Antibody variants against bacterial nitrogen regulatory protein P-II

A surface that mixes charged and oily side chains poses a chemical problem: covering the nonpolar parts also strips water from nearby charges, which then need new partners. This largely helical site on bacterial nitrogen regulatory protein P-II presented such a mixture, with glutamates and basic residues among leucine, valine and methionine.

Target sequence: MKLVIFVLNKEEYLNEVLEAFVELGISGATVIDSVGMGRILAHDIPIFAGFRNLLQESRPGNKTILTAVEDDKVELILQTLERMIGSFDEPGNGIFMSLPLDLVKGIHQF

Starting antibody Fv: VH: QVQLQQSGPRLVRPSQTLSLTCAISGDSVSTSGVLWSWIRQSPSRGLEWLGRTYYAGSWNNEYAVSVKSRITVNPDTSRNQFTLQLNSVTPEDTALYYCARSGDSGVRSNFAYWGQGTLVTVSS VL: QSALTQPASVSGSPGQSITISCTGTSSMERRLVFVTWYQQHPDKAPKVLLYYLIIRPSGVSSRFSGSKSGNTASLTISGLQAEDQADYHCSSGANIKEIVFGGGTKLTVL

Here is the predicted structure of the unmutated complex.
């Protein structure tokens, strides 16, 4: 099992991302309201104020999505999300991460 | 390997109930997360998904809006099959009826396994 | 009436590449990453060519490929062969519960 941590900057896509998880057979996910460091730096520290355009400072926050998935789904989830919302290598699209899980309880089949 | 074998009458009179059975081999109707669907095909409407049954912690059904007042799709775990019942049929329900199973890498529109088809004629 | 629109017919000569379109409503734009394409020969059940827009099941020729732009998904058949003469259907979720098929496209190999 892997933990997928996905930071969604384009919050308007949240419902479609969750529907995509259903299509991919993901049993559930947790959505957390979040704010990135670049947003904080651009607004709260004057030396970084010029970065606001590159960091899409017009967005007040983002969503962080956590889901536990089988190892072989990680690449499929990544590819699907990039086809929906754009490459994570492009600025402003967010971050996708995964790490191994030693133990998981509470997974219910969908 | 998964195989789907259909059975049921080919002629049904208007106002009666159309009933079809899909027998499953190589899998269980109660396999968690696997979708069991009925789809029909006619020259005027093409392929139409009618509804499905599936097990995911409990039994679930989902039906197309166009037929949802008349349709029932039921699993039968003891016989490893699932059925279609379509009530109050009219000649417009004349079609080639298929049962289908979702694929193992499950997008919900991925019907990887199909029955042989049953042409059902609704006429007096 | 299907929410997915396909051309009624397409034709091509052996060796050519052809494309069959499947156009959804504007609300389906991101959902079309989950399009499934079917080939159907006369008197046969439909056979999956592609699912998840681009993934070929085992045994399907690499001549079949999928793509999307906006709310239009496309099936491309390269190196057209006589046995490709068939009906082609696209399918997607209209929403999380309902499945829709396109009206179908008859491909004629000249």
């Amino acid at each position: 099992m892997k933990l997928v941590i996905f930071v969604l900057n384009k919050e308007e896509y949240l419902n479609e991302v969750l529907e995509a998880f259903v299509e991919l057979g993901i049993s559930g996910a947790t959505v957390i309201d979040s704010v990135g460091m670049g947003r904080i730096l651009a607004h709260d520290i004057p030396i970084f104020a010029g970065f606001r355009n590159l960091l899409q400072e017009s967005r007040p926050g983002n969503k962080t999505i956590l889901t536990a998935v089988e190892d072989d789904k990680v690449e499929l989830i990544l590819q699907t999300l990039e086809r929906m919302i754009g490459s994570f290598d492009e600025p402003g699209n967010g971050i996708f991460m995964s790490l191994p899980l030693d133990l998981v309880k509470g997974i219910h089949q969908f | 390997q998964v195989q789907l074998q259909q059975s049921g009458p080919r002629l049904v009179r208007p106002s009666q109930t159309l009933s079809l059975t899909c027998a499953i081999s190589g899998d269980s109707v109660s396999t968690s997360g696997v979708l069991w669907s009925w789809i029909r095909q006619s020259p005027s409407r093409g392929l139409e998904w009618l509804g499905r049954t599936y097990y995911a912690g409990s039994w679930n059904n989902e039906y197309a809006v166009s037929v949802k007042s008349r349709i029932t799709v039921n699993p039968d775990t003891s016989r490893n099959q699932f059925t279609l019942q379509l009530n109050s049929v009219t000649p417009e329900d004349t079609a080639l009826y298929y049962c289908a199973r979702s694929g193992d890498s499950g997008v919900r529109s991925n019907f990887a396994y199909w029955g042989q088809g049953t042409l059902v004629t609704v006429s007096s | 009436q299907s929410a997915l629109t396909q051309p009624a017919s397409v034709s091509g000569s052996p060796g050519q590449s052809i494309t069959i379109s499947c156009t959804g409503t504007s609300s389906m734009e991101r959902r079309l990453v989950f399009v499934t394409w079917y080939q159907q020969h006369p008197d046969k059940a439909p056979k999956v060519l592609l699912y998840y827009l681009i993934i070929r099941p085992s045994g399907v020729s690499s001549r079949f490929s999928g793509s999307k732009s906006g709310n239009t998904a496309s099936l491309t058949i390269s190196g057209l062969q006589a046995e490709d003469q068939a009906d082609y259907h696209c399918s997607s979720g209209a929403n999380i519960k309902e499945i829709v098929f396109g009206g179908g496209t008859k491909l004629t190999v000249l």

All structures and outcomes described here were computed, not measured. H: and L: mark the antibody's heavy and light chains, and target residues carry no prefix. Numbering is sequential along each chain, without an antibody numbering scheme. Each step was made on the best design so far and compared with it.

Step 1 was H:p.Arg108Pro/L:p.Ile96Leu. In CDR-H3, H:Arg108 lay against Glu23 and made a backbone hydrogen bond to it, while L:Ile96 in CDR-L3 touched Glu19 and Val22. The pair was expected to hurt badly and was dropped. No reliable bound arrangement emerged. Proline may have distorted the loop, but the two swaps were not separated.

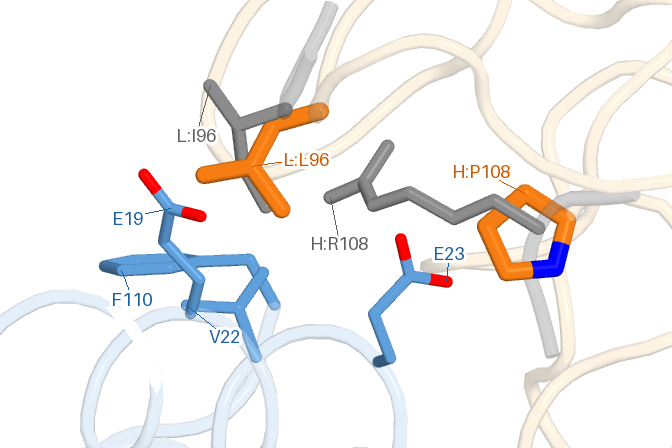
H:p.Arg108Pro/L:p.Ile96Leu near Glu19, Val22 and Glu23, with old side chains gray, new ones orange and target residues blue. Only one of the repeated predictions is pictured each time, with dashes for its possible hydrogen bonds; the text follows the consensus of the predictions, so the two can differ.

Step 2, L:p.Ile54Asp, replaced a CDR-L2 isoleucine that rested against Arg83. It was expected to help and was carried forward. The aspartate formed a salt bridge with Arg83, probably suiting that positive charge better than hydrocarbon had. Nearby, L:Tyr52 left Leu24, reached Gln79 and hydrogen-bonded to the side chain and backbone of Thr80.

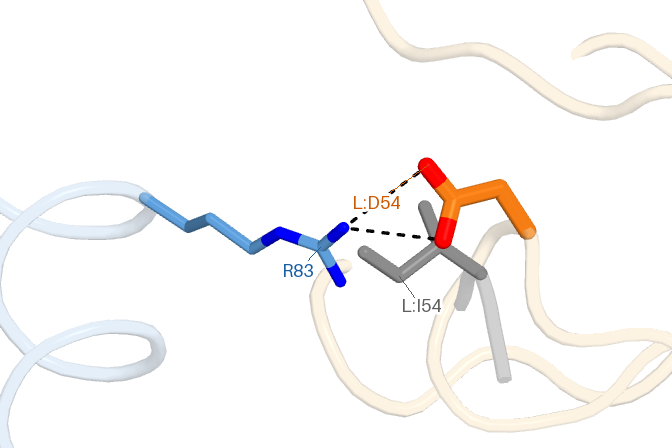
L:p.Ile54Asp beside target Arg83.

Step 3, L:p.Leu53Asp, changed the neighboring leucine, which only grazed Arg83. This swap was expected to hurt severely, so leucine stayed. The complex could not be modelled with confidence, leaving no contacts to explain the result.

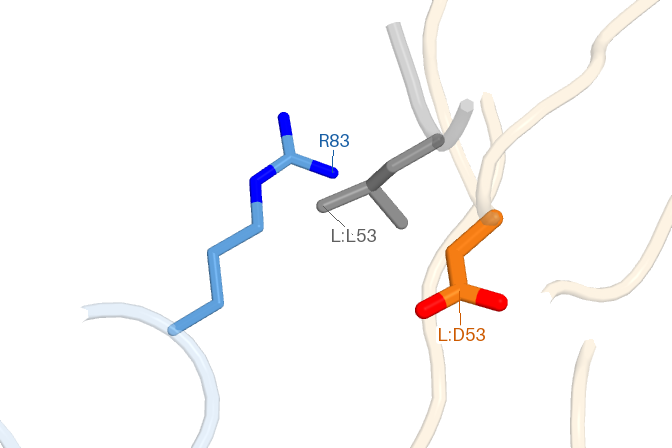
L:p.Leu53Asp beside target Arg83.

Step 4 made L:p.Gly93Phe in CDR-L3, where glycine had no consistent target contact. Expected to help, it joined the best design so far. The ring lay against Glu19 and Glu23, plausibly filling space along their carbon stems. Elsewhere, H:Ser32 gained a hydrogen bond to Gln109, H:Val107 met Glu23, and H:Arg108 reached Val22.

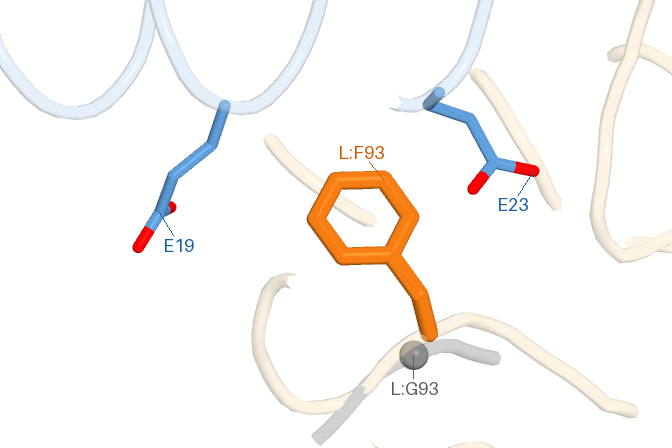
L:p.Gly93Phe with target Glu19 and Glu23.

Step 5 was H:p.Arg108Met/L:p.Tyr52Asn. The arginine touched Val22 and Glu23, with two backbone-mediated hydrogen bonds to the latter. The CDR-L2 tyrosine covered Leu76, Gln79, Thr80 and Arg83, hydrogen-bonding to the last two. Together the swaps were expected to hurt, and neither was kept. Methionine preserved the packing and one bond, while asparagine retained only a backbone bond to Arg83. L:Leu53 settled against Arg83, and H:Ser32 lost its bond to Gln109. Losing the ring, the charge or both could have been responsible.

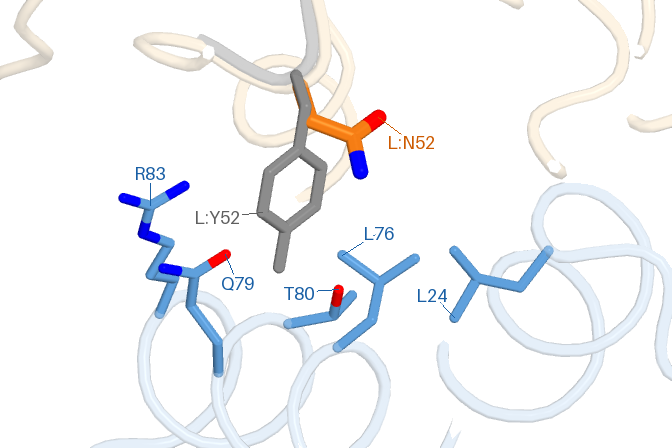
L:p.Tyr52Asn with target Leu76, Gln79, Thr80 and Arg83.

Step 6, H:p.Arg108Tyr, changed only the arginine lying against Val22 and Glu23. It was expected to hurt and was set aside. Tyrosine kept both bonds to Glu23 and reached Gly25, but the Val22 contact disappeared, as did the bond from H:Ser32 to Gln109. A rigid, neutral ring probably suited this acidic neighborhood less well.

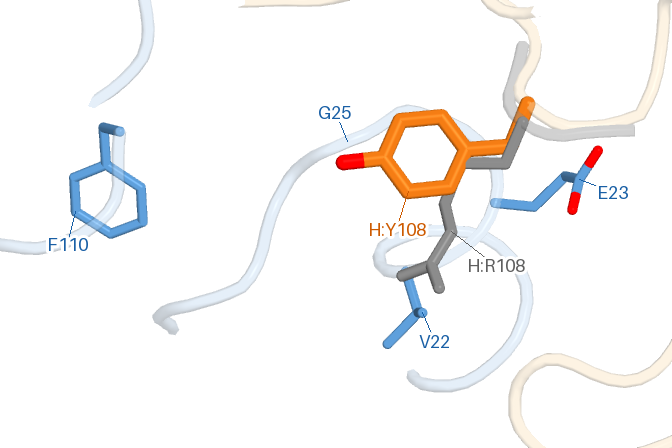
H:p.Arg108Tyr with target Val22, Glu23 and Gly25.

Step 7, H:p.Arg108Lys, put a different cation at the same contact with Val22 and Glu23. Lysine was also expected to hurt, and arginine remained. The Val22 contact and the bond joining the two backbones at Glu23 were lost, and H:Val107 came away from Glu23. Positive charge alone seemed insufficient without arginine's reach and shape.

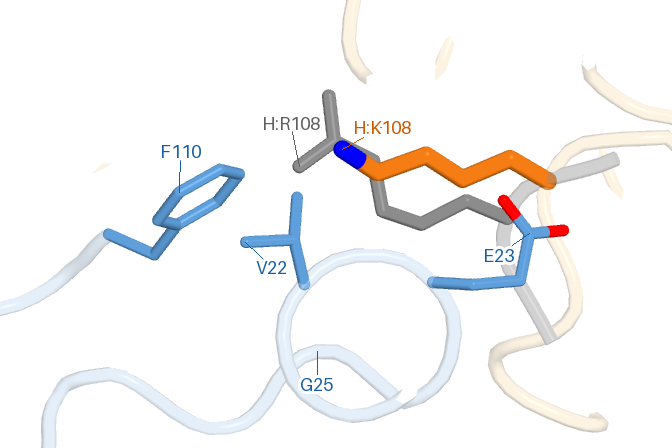
H:p.Arg108Lys with target Val22, Glu23 and Gly25.

Step 8 was H:p.Ser32Thr/H:p.Val107Gln. The CDR-H1 serine hydrogen-bonded to Gln109, and the CDR-H3 valine leaned on Glu23. The combination was expected to help, and both swaps were kept. Threonine packed against Gln109 in place of the bond, while glutamine only brushed Glu23. L:Tyr52 gained packing and hydrogen bonds at Glu23, giving up Gln79 and the Thr80 backbone, and H:Arg108 lost its backbone-to-backbone bond. The tyrosine's new contacts may have supplied the benefit, which could not be assigned to either swap.

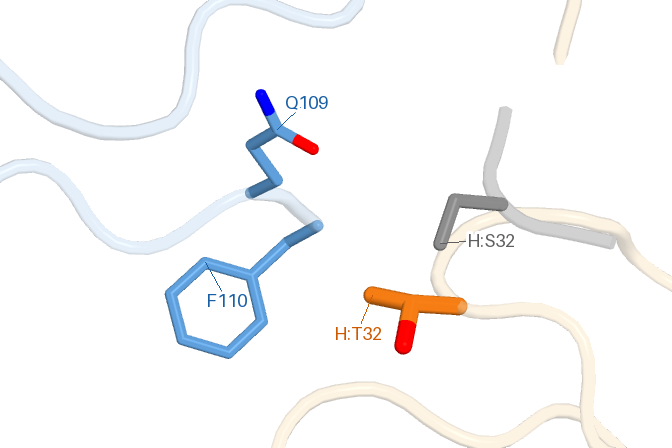
H:p.Ser32Thr with target Gln109 and Phe110.

Step 9, H:p.Arg108Gln, replaced the arginine that still touched Val22 and Glu23. The swap was expected to hurt greatly and was discarded. Glutamine held the packing and backbone bond at Glu23 but missed Val22. Being both shorter and uncharged likely counted against it.

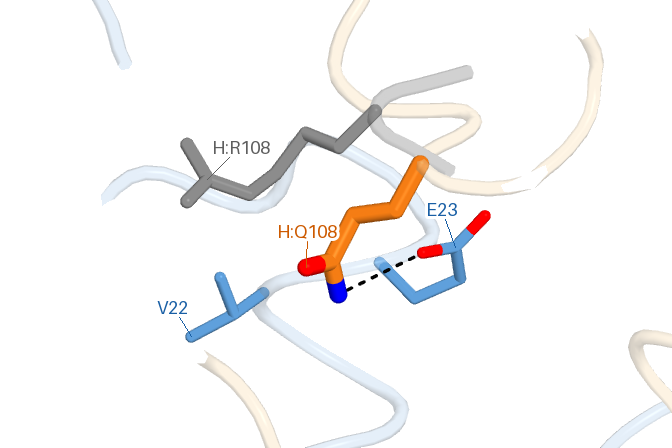
H:p.Arg108Gln with target Val22 and Glu23.

Step 10 introduced H:p.Gln107Lys where glutamine made only glancing contact with Glu23. It was expected neither to help nor to hurt, so glutamine stayed. H:Arg108 regained its backbone-to-backbone bond, but lysine hardly met Glu23, perhaps leaving its charge with little to do.

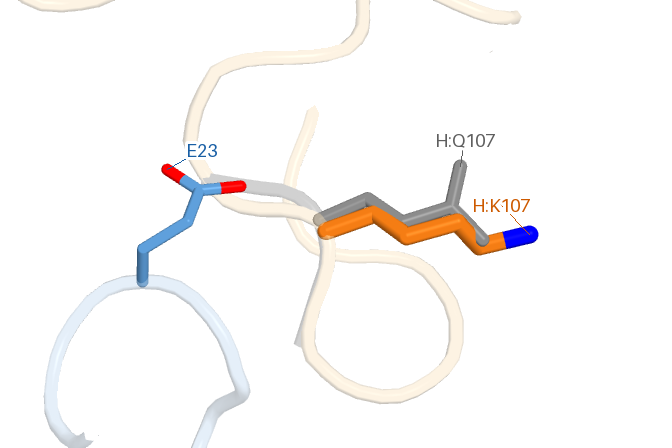
H:p.Gln107Lys beside target Glu23.

Step 11, H:p.Ala56Ile, enlarged a CDR-H2 residue that sat against Phe110. Little difference was expected, and alanine was retained. Isoleucine merely skimmed Gln109, suggesting that the extra bulk found no pocket at the target's C-terminus.

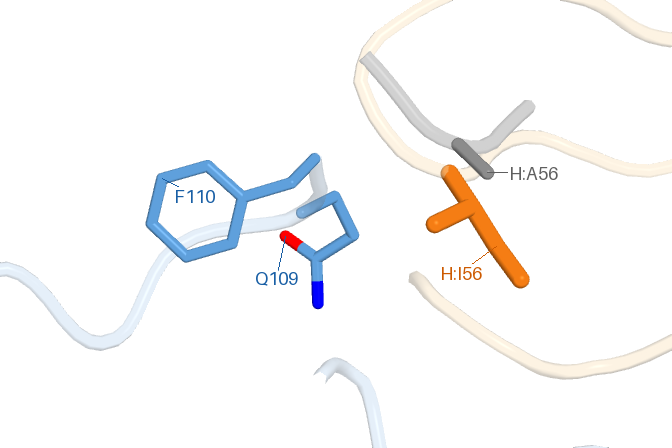
H:p.Ala56Ile with target Gln109 and Phe110.

Step 12, L:p.Arg31Lys, altered a CDR-L1 residue that formed a salt bridge with Glu19. The expected effect was neutral, and the swap was not adopted. Lysine made the same bridge, so either cation appeared adequate here.

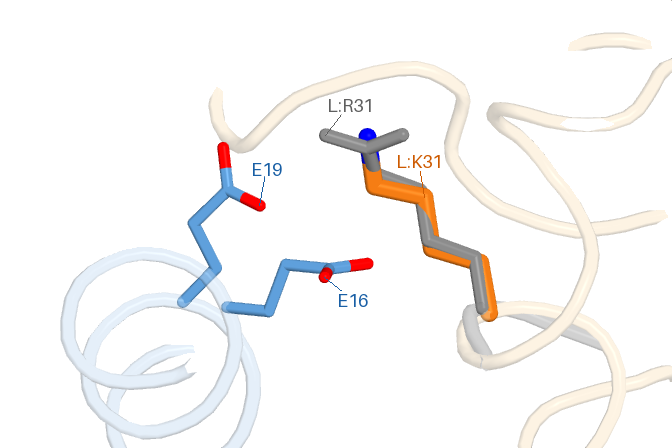
L:p.Arg31Lys with target Glu16 and Glu19.

Step 13 made L:p.Val33Arg in CDR-L1, where valine nestled against Arg83 and Met84. This was expected to hurt substantially, and valine stayed. Arginine kept Met84 and formed a salt bridge with Glu16, but it left Arg83 and the antibody shifted. H:Arg108 traded Val22 for Leu24 and Gly25, L:Arg30 traded Tyr13 for Glu19, and H:Ala56 lost Phe110. A long cation beside Arg83 probably disturbed more than its new bridge repaid.

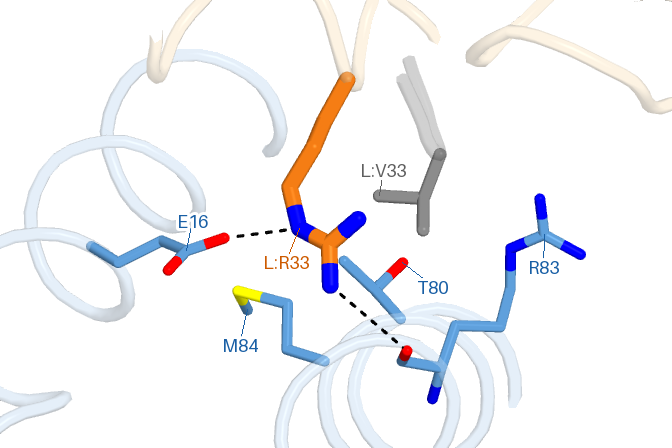
L:p.Val33Arg with target Glu16, Arg83 and Met84.

Step 14, L:p.Ile55Leu, reshaped a CDR-L2 side chain that scarcely reached Leu76. No real change was expected, and isoleucine remained. Leucine's contact was equally faint, consistent with a peripheral position.

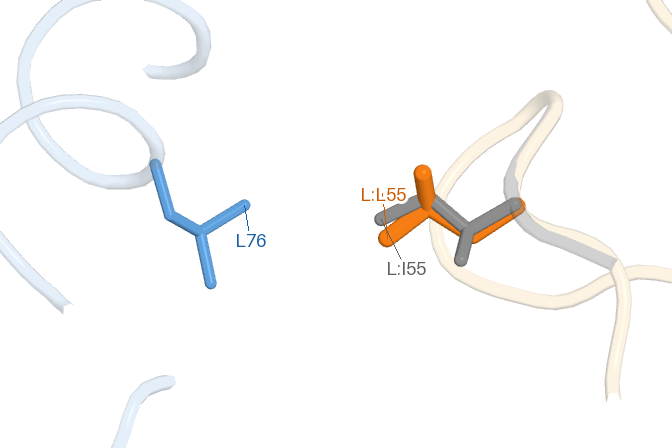
L:p.Ile55Leu beside target Leu76.

Step 15, L:p.Asp54Glu, lengthened the acid paired with Arg83. The added methylene was expected to hurt, so aspartate was retained. Glutamate kept the salt bridge and lay against Arg83, but L:Leu53 lost its own contact there. The shorter acid may have paired the charge while leaving room for its neighbor.

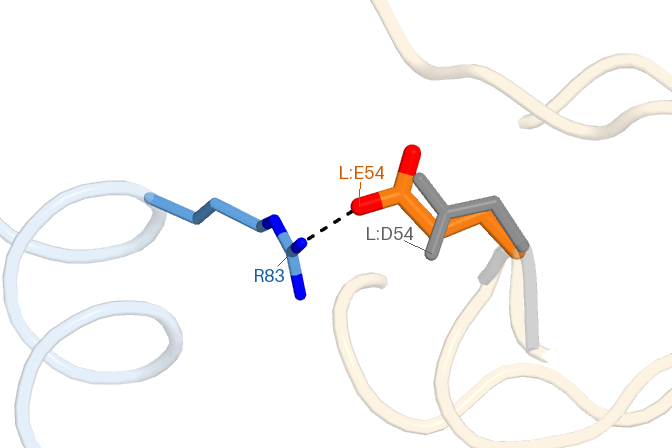
L:p.Asp54Glu beside target Arg83.

Step 16 was H:p.Arg108Leu/H:p.Ser109Tyr in CDR-H3. Arginine touched Val22 and Glu23, and serine made both backbone and side-chain hydrogen bonds to Glu23. Expected to hurt heavily, the pair was dropped. Both positions kept their backbone bonds, but leucine packed against Phe110 instead, and tyrosine replaced serine's side-chain bond with packing. Poorer polar pairing around Glu23 was a plausible cause, though neither swap was tested alone.

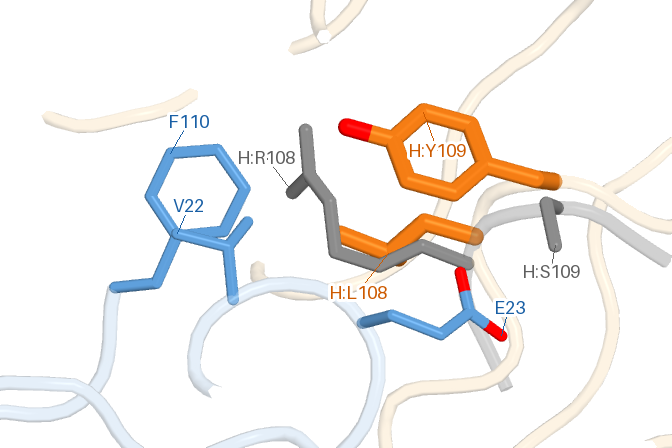
H:p.Arg108Leu/H:p.Ser109Tyr with target Val22, Glu23 and Phe110.

Step 17, L:p.Phe34Asn, replaced a CDR-L1 ring that touched Ala20, Glu23, Leu24 and Thr80. It was expected to hurt a great deal and was rejected. Asparagine only brushed Glu23 and Leu24, and H:Arg108, H:Ser109 and L:Tyr52 each lost a hydrogen bond to Glu23. New backbone bonds from H:Ser105 to Lys73 and H:Gly106 to Gly25 did not compensate. The ring likely covered a nonpolar patch while steadying the surrounding bonds.

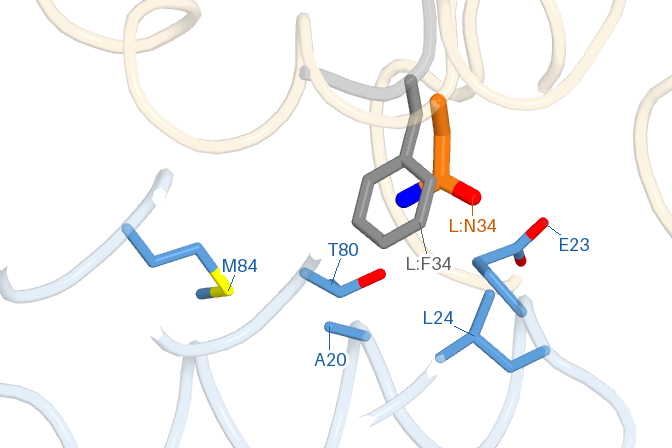
L:p.Phe34Asn with target Ala20, Glu23, Leu24 and Thr80.

The best design overall came from step 8 and carried H:p.Ser32Thr/H:p.Val107Gln/L:p.Ile54Asp/L:p.Gly93Phe. Together these swaps were expected to help greatly relative to the start, and the interface was predicted with confidence.

Final sequence: VH: QVQLQQSGPRLVRPSQTLSLTCAISGDSVSTTGVLWSWIRQSPSRGLEWLGRTYYAGSWNNEYAVSVKSRITVNPDTSRNQFTLQLNSVTPEDTALYYCARSGDSGQRSNFAYWGQGTLVTVSS VL: QSALTQPASVSGSPGQSITISCTGTSSMERRLVFVTWYQQHPDKAPKVLLYYLDIRPSGVSSRFSGSKSGNTASLTISGLQAEDQADYHCSSFANIKEIVFGGGTKLTVL

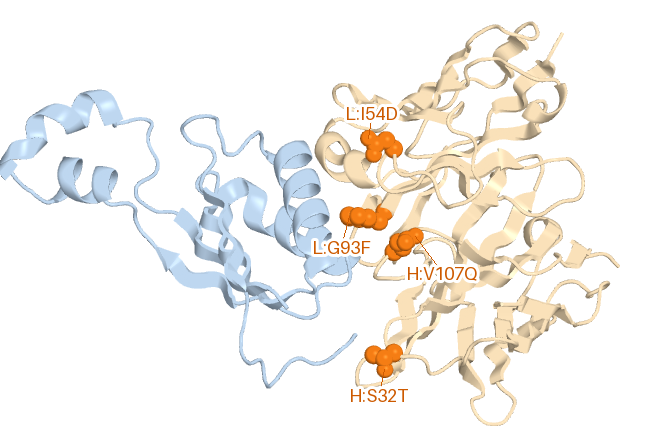
The final complex, with the target pale blue, the antibody pale orange and side chains that differ from the start as orange spheres.

Overall, the predictions favored surrounding Glu23 with packing and hydrogen bonds. The clearest preferences were for H:Arg108 reaching Val22, an aromatic ring at L:93 along Glu19 and Glu23, and L:Phe34 over Ala20, Leu24 and Thr80. Support for L:Tyr52, H:Ser109, H:Thr32 and H:Gln107 came only from paired swaps. Around Arg83, they favored a short acid at L:54, with nonpolar L:Leu53 and compact L:Val33. Either arginine or lysine served at L:31 opposite Glu19, and the single swaps at H:56, H:107 and L:55 mattered little. The predictions argued against replacing H:Arg108, even with lysine, making L:34 small and polar, adding an acid at L:53, lengthening the acid at L:54, or placing a long cation at L:33.